Substitutions in a minibinder against CTD nuclear envelope phosphatase 1

The target is CTD nuclear envelope phosphatase 1.

Target sequence: MMRMRCLLGLRTFVAFAAKLWSFSALLRWQICTVIQHQTVKRKIMVLDPDETLIHSHHDGVLRLTVWPGTPPDFILKVVIYKHPRPHVDFFLEVVSQWWELVVFIASMEIYGSAVADKLDNSRSILKRRYYGQHCTLELGSYIKDLSLVHSDLSSIVILDNSPGVYRSHPDKAITIKSWFSDPSDTTLLNLLPMLDALRFTADVRSVLSRNLHQYRFW

Starting binder: MEPDRIRIQVEEGPAEGIVTVILSDRDDPSDSVTVIVDLSEVSRLLPTRASVIFYDKRLGINREVIYDYFINSDGDLEIDLYFYRLPQ

All structures and outcomes described here come from computational prediction and scoring of the interface, not from measurement.

Trial 1. What does D74Q+L81W do to the starting binder?

Result: Predicted affinity decreases. The binder's loop residue Asp74 has a backbone hydrogen bond with target Lys118, which Gln74 lacks. Trp81 keeps the strand pairing and packing of Leu81 against target Leu76 and also reaches Val78. Elsewhere, binder Glu12 loses its bonds to target Ser56 and Lys82. Either substitution could be responsible, and neither is kept.

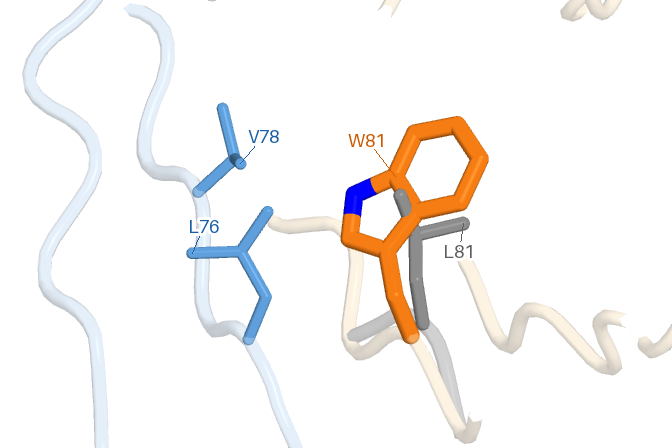
L81W beside target Leu76 and Val78, with the old side chain gray, the new one orange and target residues blue. Throughout, dashed lines are the polar contacts of just the one model drawn; the text goes by what most predictions agree on, which may be fewer bonds.

Trial 2. How does E12R+F83M compare with the starting binder?

Result: The pair is predicted to be neutral and is not kept. Binder Glu12 hydrogen-bonds to target Ser56 and forms a salt bridge with Lys82, but also lies near the like-charged Asp50. Arg12 makes no lasting contact, so lost attraction and relieved repulsion may cancel. Met83, hydrophobic like Phe83, preserves the backbone bonds to target Asp73 and Phe74 and the packing against Phe74.

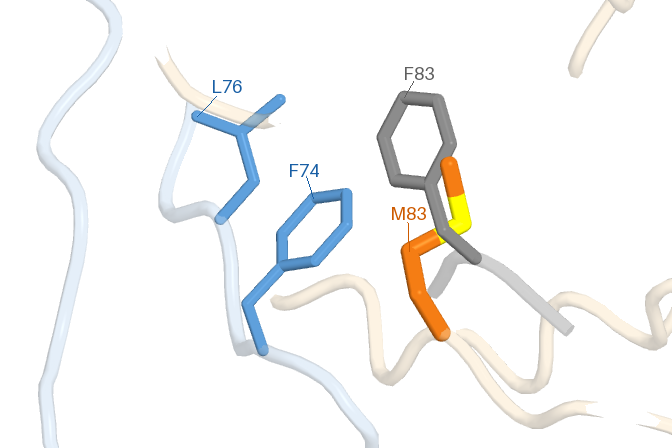
F83M with target Phe74 and Leu76.

Trial 3. What happens with L77K?

Result: It is predicted to weaken binding. Binder Leu77 pairs its backbone with target Ile80 and rests its side chain against Ile80 and Tyr111. With lysine, the complex cannot be modelled reliably. A charge is probably unwelcome on this hydrophobic patch.

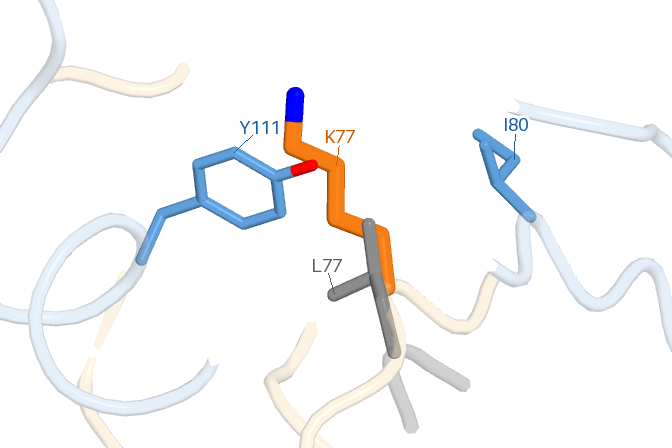
L77K with target Ile80 and Tyr111.

Trial 4. How does I71K fare?

Result: Predicted affinity is lower. Ile71, on a binder strand, lies against Ile110 and Tyr111 of a target helix, whereas Lys71 only grazes Ile110 and Ala114. Binder Leu77 also loses touch with Tyr111. This helix face appears to favor a nonpolar partner.

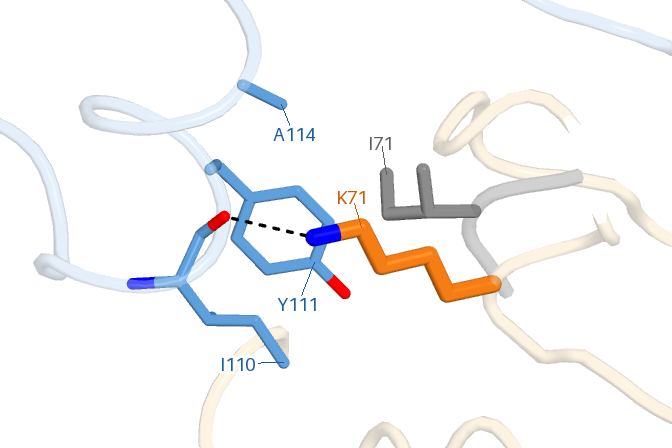
I71K with target Ile110, Tyr111 and Ala114.

Trial 5. What is the effect of L77N+E78Q?

Result: The pair is predicted to be strongly deleterious. Binder Leu77 covers target Ile80 and Tyr111, and its strand neighbor Glu78 contacts Val79, but the variant has no reliable placement. Losing the hydrophobic leucine would fit the L77K outcome, although E78Q may contribute.

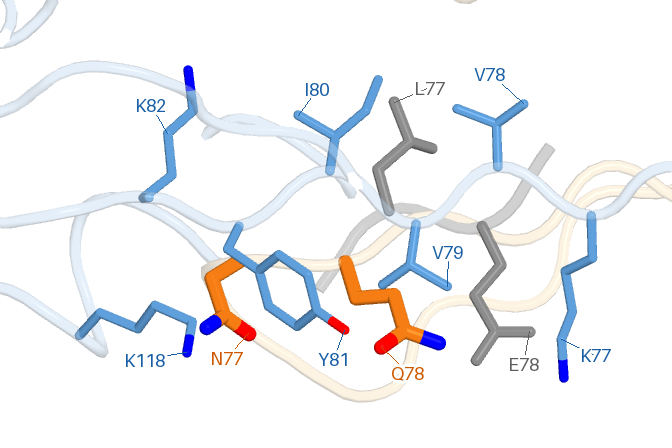
L77N+E78Q laid onto the earlier design's pose, with target residues including Val79 and Ile80.

Trial 6. What follows from D74N+G75T?

Result: Predicted affinity decreases sharply, and the binding position becomes uncertain. Before the change, binder Asp74 bonds to target Lys118, and Gly75, at the start of the pairing strand, skims Ala114 and Lys118. Threonine may crowd that spot or resist a backbone shape that glycine allows. Removing the charge near Lys118 could also matter.

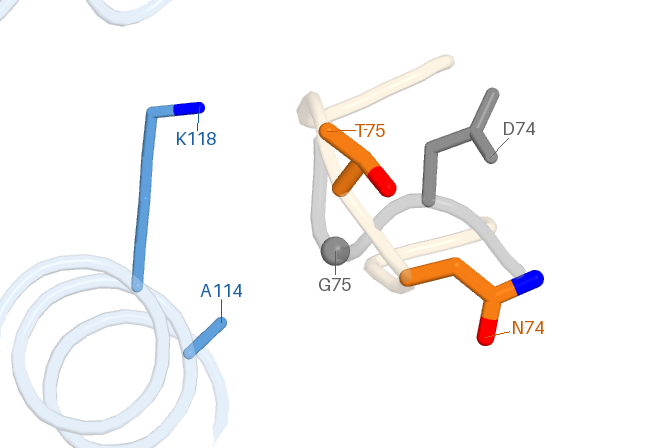
D74N+G75T with target Ala114 and Lys118.

Trial 7. How does the binder respond to V10N+F83H?

Result: The variant is far inferior by the score. Val10, on the binder's first strand, nestles against target His58 and Ile80, while Phe83 lies against target Phe74. With more polar side chains at both sites, no dependable complex emerges. Lost hydrophobic packing is a likely cause, but the two effects cannot be separated.

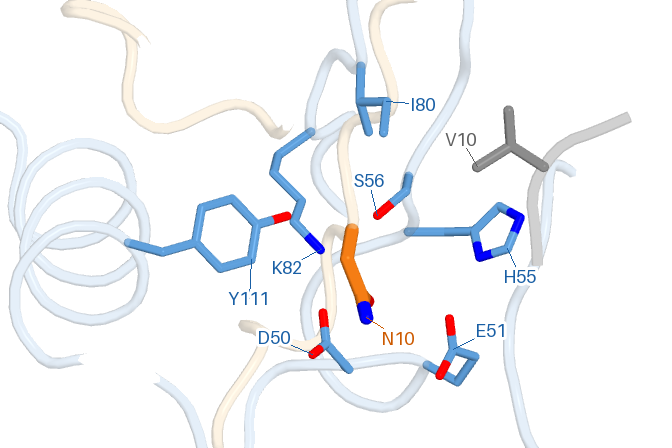
V10N laid onto the earlier design's pose, with target residues including Ser56, Ile80 and Tyr111.

Trial 8. What does E41L do?

Result: It is predicted to be beneficial. Glu41, in a binder loop, only brushes target Met108, and Leu41 has no lasting target contact. Binder Ala15 gains a contact with target Gly132, but this hardly explains the result. Removing a charge beside a hydrophobic surface may help. E41L is carried forward in the best design so far.

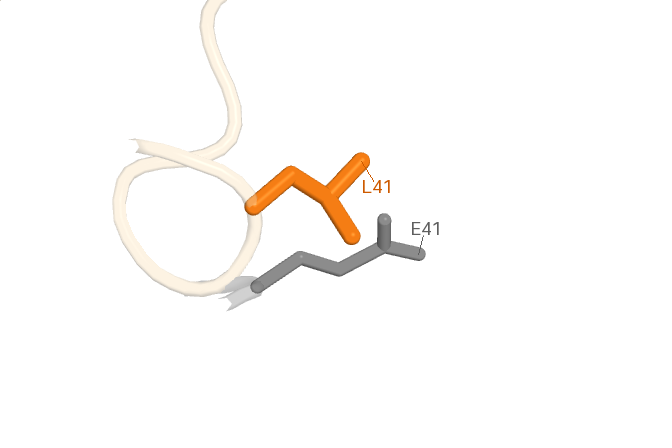
E41L, with the old binder laid onto the new pose and no target residue close enough to draw.

Trial 9. What happens when S40D is added?

Result: Predicted affinity is lower than for the best design so far. Both serine and aspartate at this binder loop position just graze target Met108. However, neighboring Leu39 loses its packing with target Tyr111, and binder Leu23 and Ala15 part from target Leu76 and Gly132. The added negative charge may unsettle the loop, which would fit the E41L outcome.

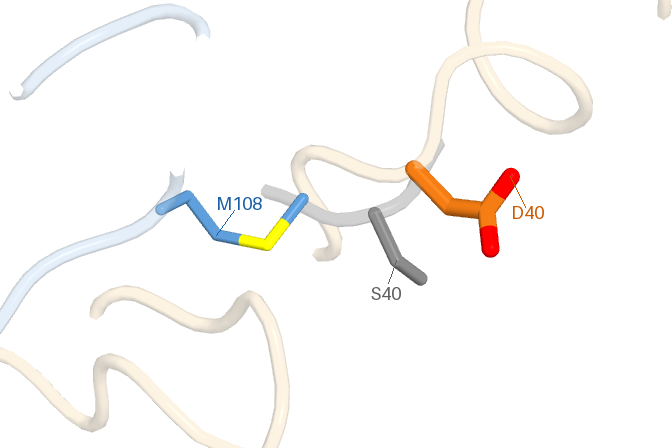
S40D with target Met108.

Trial 10. How does I6V+D76Q compare with the best design so far?

Result: The pair is predicted to weaken binding. On the binder's first strand, Ile6 contacts target Phe74, while the shorter Val6 only skims Leu76. On the pairing strand, Gln76 keeps the packing of Asp76 against target Val79 and Tyr81 but loses its salt bridge to Lys118. Binder Asp74 lets go of Lys118 too. The lost charge pairing is a plausible cause, though it is not tested alone.

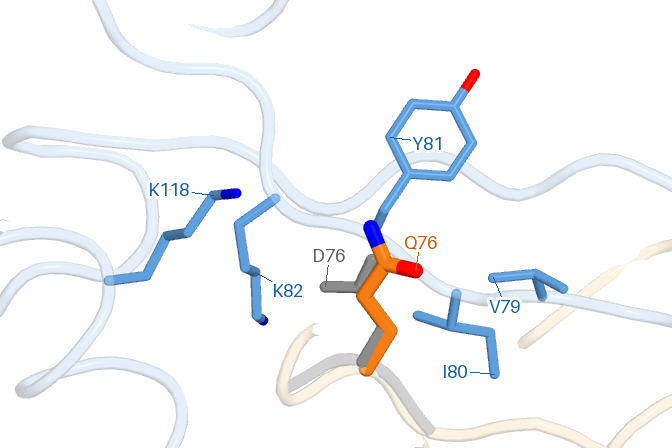
D76Q with target residues including Val79, Tyr81 and Lys118.

Trial 11. What is the effect of G13E+D31N?

Result: Predicted affinity increases greatly. Neither binder position, 13 in the first strand or 31 in a loop, holds a steady target contact before or after. Nearby, though, binder Glu12 gains a hydrogen bond to target Tyr111, and Pro14 now packs against Ser107 and forms a backbone hydrogen bond with Met108. Replacing a flexible glycine may steady this segment, but D31N could share the credit. Both substitutions join E41L in the best design so far.

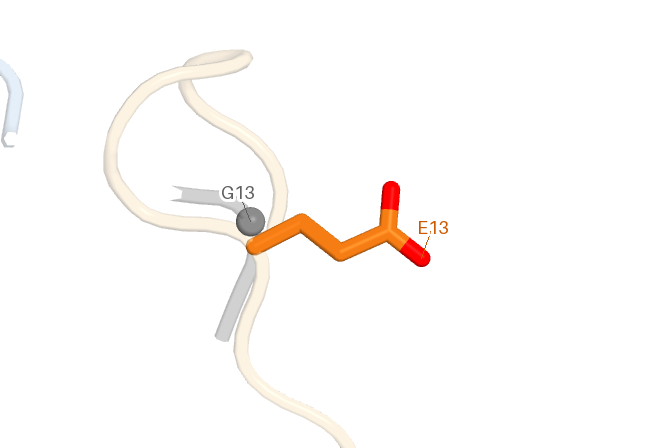
G13E, with no target residue close enough to draw.

Trial 12. How does I6S+L46N fare?

Result: The variant is superior by the score. Binder Ile6 packs against target Phe74 and Leu76, and Ser6 gives up both contacts. Loop position 46 has no steady target contact as leucine or asparagine. The contacts do not explain the gain, but they suggest that hydrophobic packing at position 6 is dispensable. Both substitutions are carried forward in the best design so far.

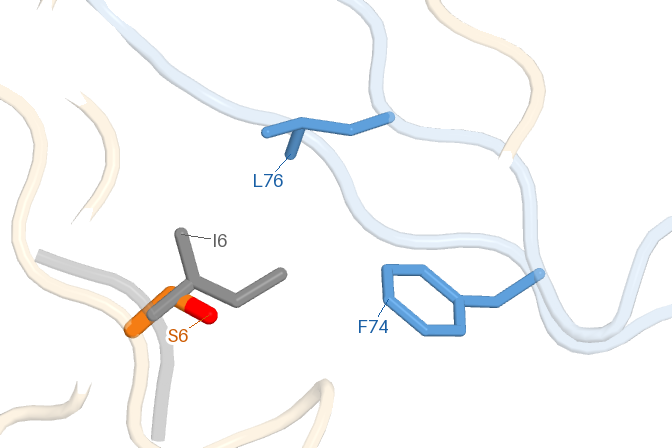
I6S with target Phe74 and Leu76.

Trial 13. What does V19A do to the best design so far?

Result: It is predicted to be strongly deleterious. Val19, on the binder's second strand, makes only marginal contact with target Ile80, and Ala19 makes none that lasts. Binder Glu16 and Leu39 lose their packing with target Tyr142 and Tyr111, respectively, and new polar bonds elsewhere do not compensate. Valine favors strands and may support the binder's fold beneath the interface.

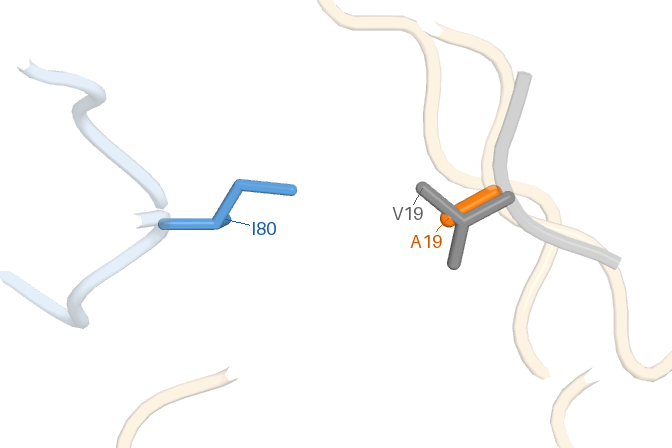
V19A with target Ile80.

Trial 14. What happens with V19A+R63W?

Result: Predicted affinity is much lower. Binder Ala19 again loses touch with target Ile80, and the same Glu16 and Leu39 contacts disappear. On another binder strand, Trp63 trades the salt bridge between Arg63 and target Asp73 for packing against Asp73 and Phe74. V19A alone causes a large drop, so this shows only that tryptophan does not rescue it.

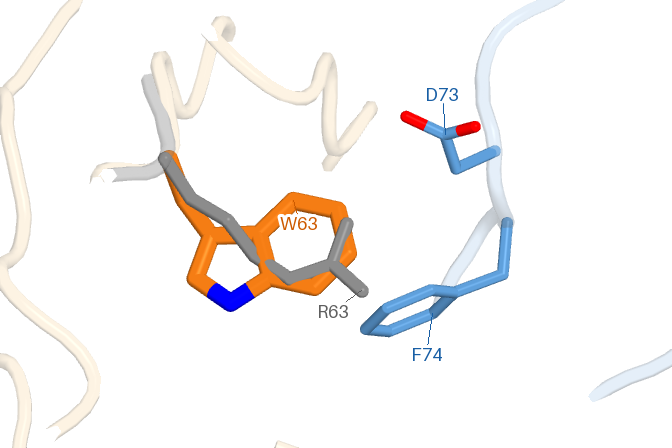
R63W with target Asp73 and Phe74.

Trial 15. How does the binder respond to V10N+Y84E?

Result: The pair is predicted to weaken binding greatly. The binder adopts a different pose, in which neither new residue keeps a target contact. Val10 had packed against target His58 and Ile80, and Tyr84, late in the pairing strand, against Pro71 and Pro72. Aromatic rings suit proline surfaces in a way glutamate does not, but either substitution could drive the loss.

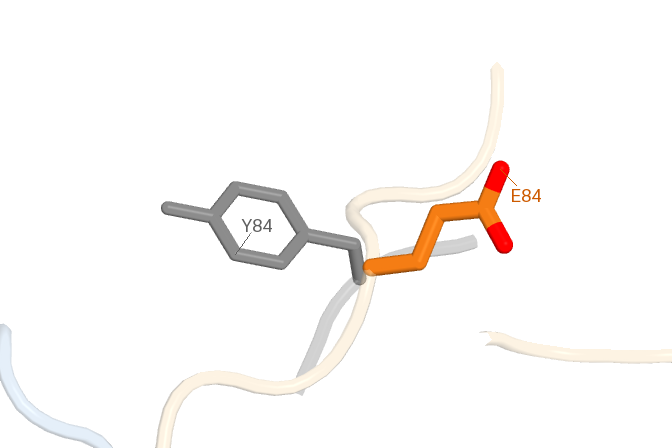
Y84E, with the old binder laid onto the new pose and no target residue close enough to draw.

Trial 16. What is the effect of V10A?

Result: Predicted affinity decreases steeply. Ala10 still touches target Ile80 but no longer reaches His58, and binder Ile8 and Glu16 lose their packing with target Leu76 and Tyr142, respectively. This single substitution shows that position 10 matters in its own right. Together with the V10N variants, it suggests that the site needs both nonpolar character and enough bulk.

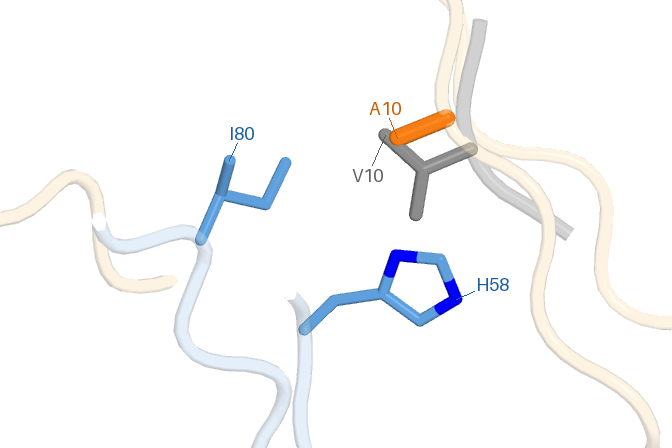
V10A with target His58 and Ile80.

Trial 17. What follows from L81K?

Result: The variant is far inferior by the score. Binder Leu81 pairs its backbone with target Leu76 and packs against Leu76 and Val78. With lysine, no trustworthy pose is found. As at position 77, a charge on the hydrophobic face of this strand probably disrupts the pairing.

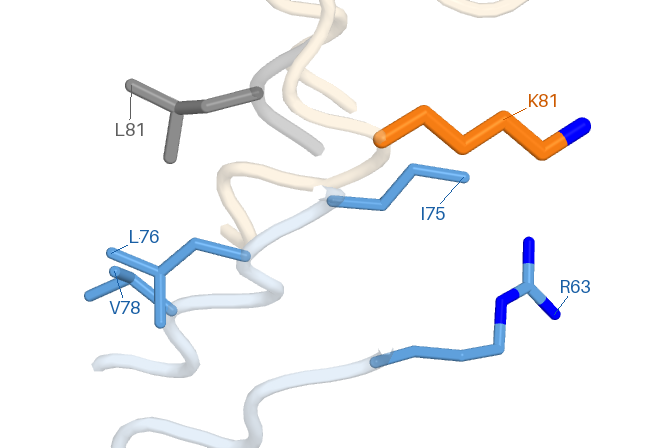
L81K laid onto the earlier design's pose, with target residues including Leu76 and Val78.

The best design overall comes from trial 12 and carries I6S+G13E+D31N+E41L+L46N. Its predicted affinity is much higher than that of the starting binder, and its interface is modelled with confidence.

Final binder: MEPDRSRIQVEEEPAEGIVTVILSDRDDPSNSVTVIVDLSLVSRLNPTRASVIFYDKRLGINREVIYDYFINSDGDLEIDLYFYRLPQ

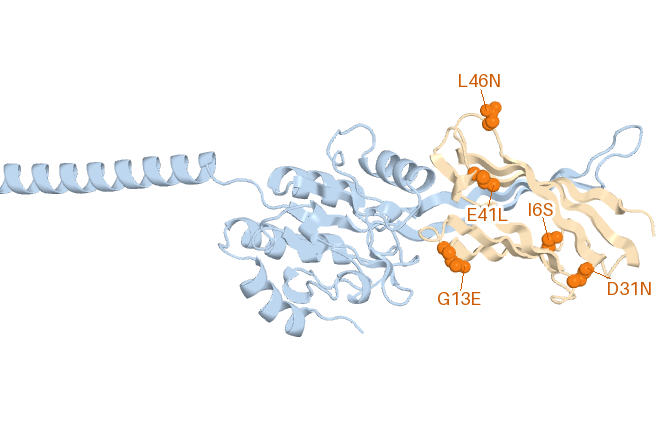
The final complex, with the target pale blue, the binder pale orange and side chains that differ from the start shown as orange spheres.

What does this target want from a binder? The predictions favor a strand that pairs with the target's stretch from Asp73 to Ile80 through the backbones of binder Leu77, Ile79, Leu81 and Phe83. They favor hydrophobic side chains at binder positions 77 and 81, valine at 10 against target His58 and Ile80, valine at 19 for apparent support, and isoleucine at 71 near the target helix. With less certainty, they favor an aromatic or methionine at 83 and an aromatic at 84.

Around this core, the best design keeps salt bridges from binder Asp76 to target Lys118 and from Arg63 and Arg85 to target Asp73, though none is tested alone. It also sets binder residues 12 to 16 against target Ala106, Ser107, Met108, Tyr111 and Tyr142. None of the retained substitutions makes a steady target contact itself, so positions beside the interface deserve attention.

The predictions disfavor lysine at binder positions 71, 77 and 81, shrinking Val10 or Val19 to alanine, and negative charge at 40 or 41. They also suggest caution with polar replacements at 10 and 77 and with changes to the Asp74–Gly75–Asp76 turn.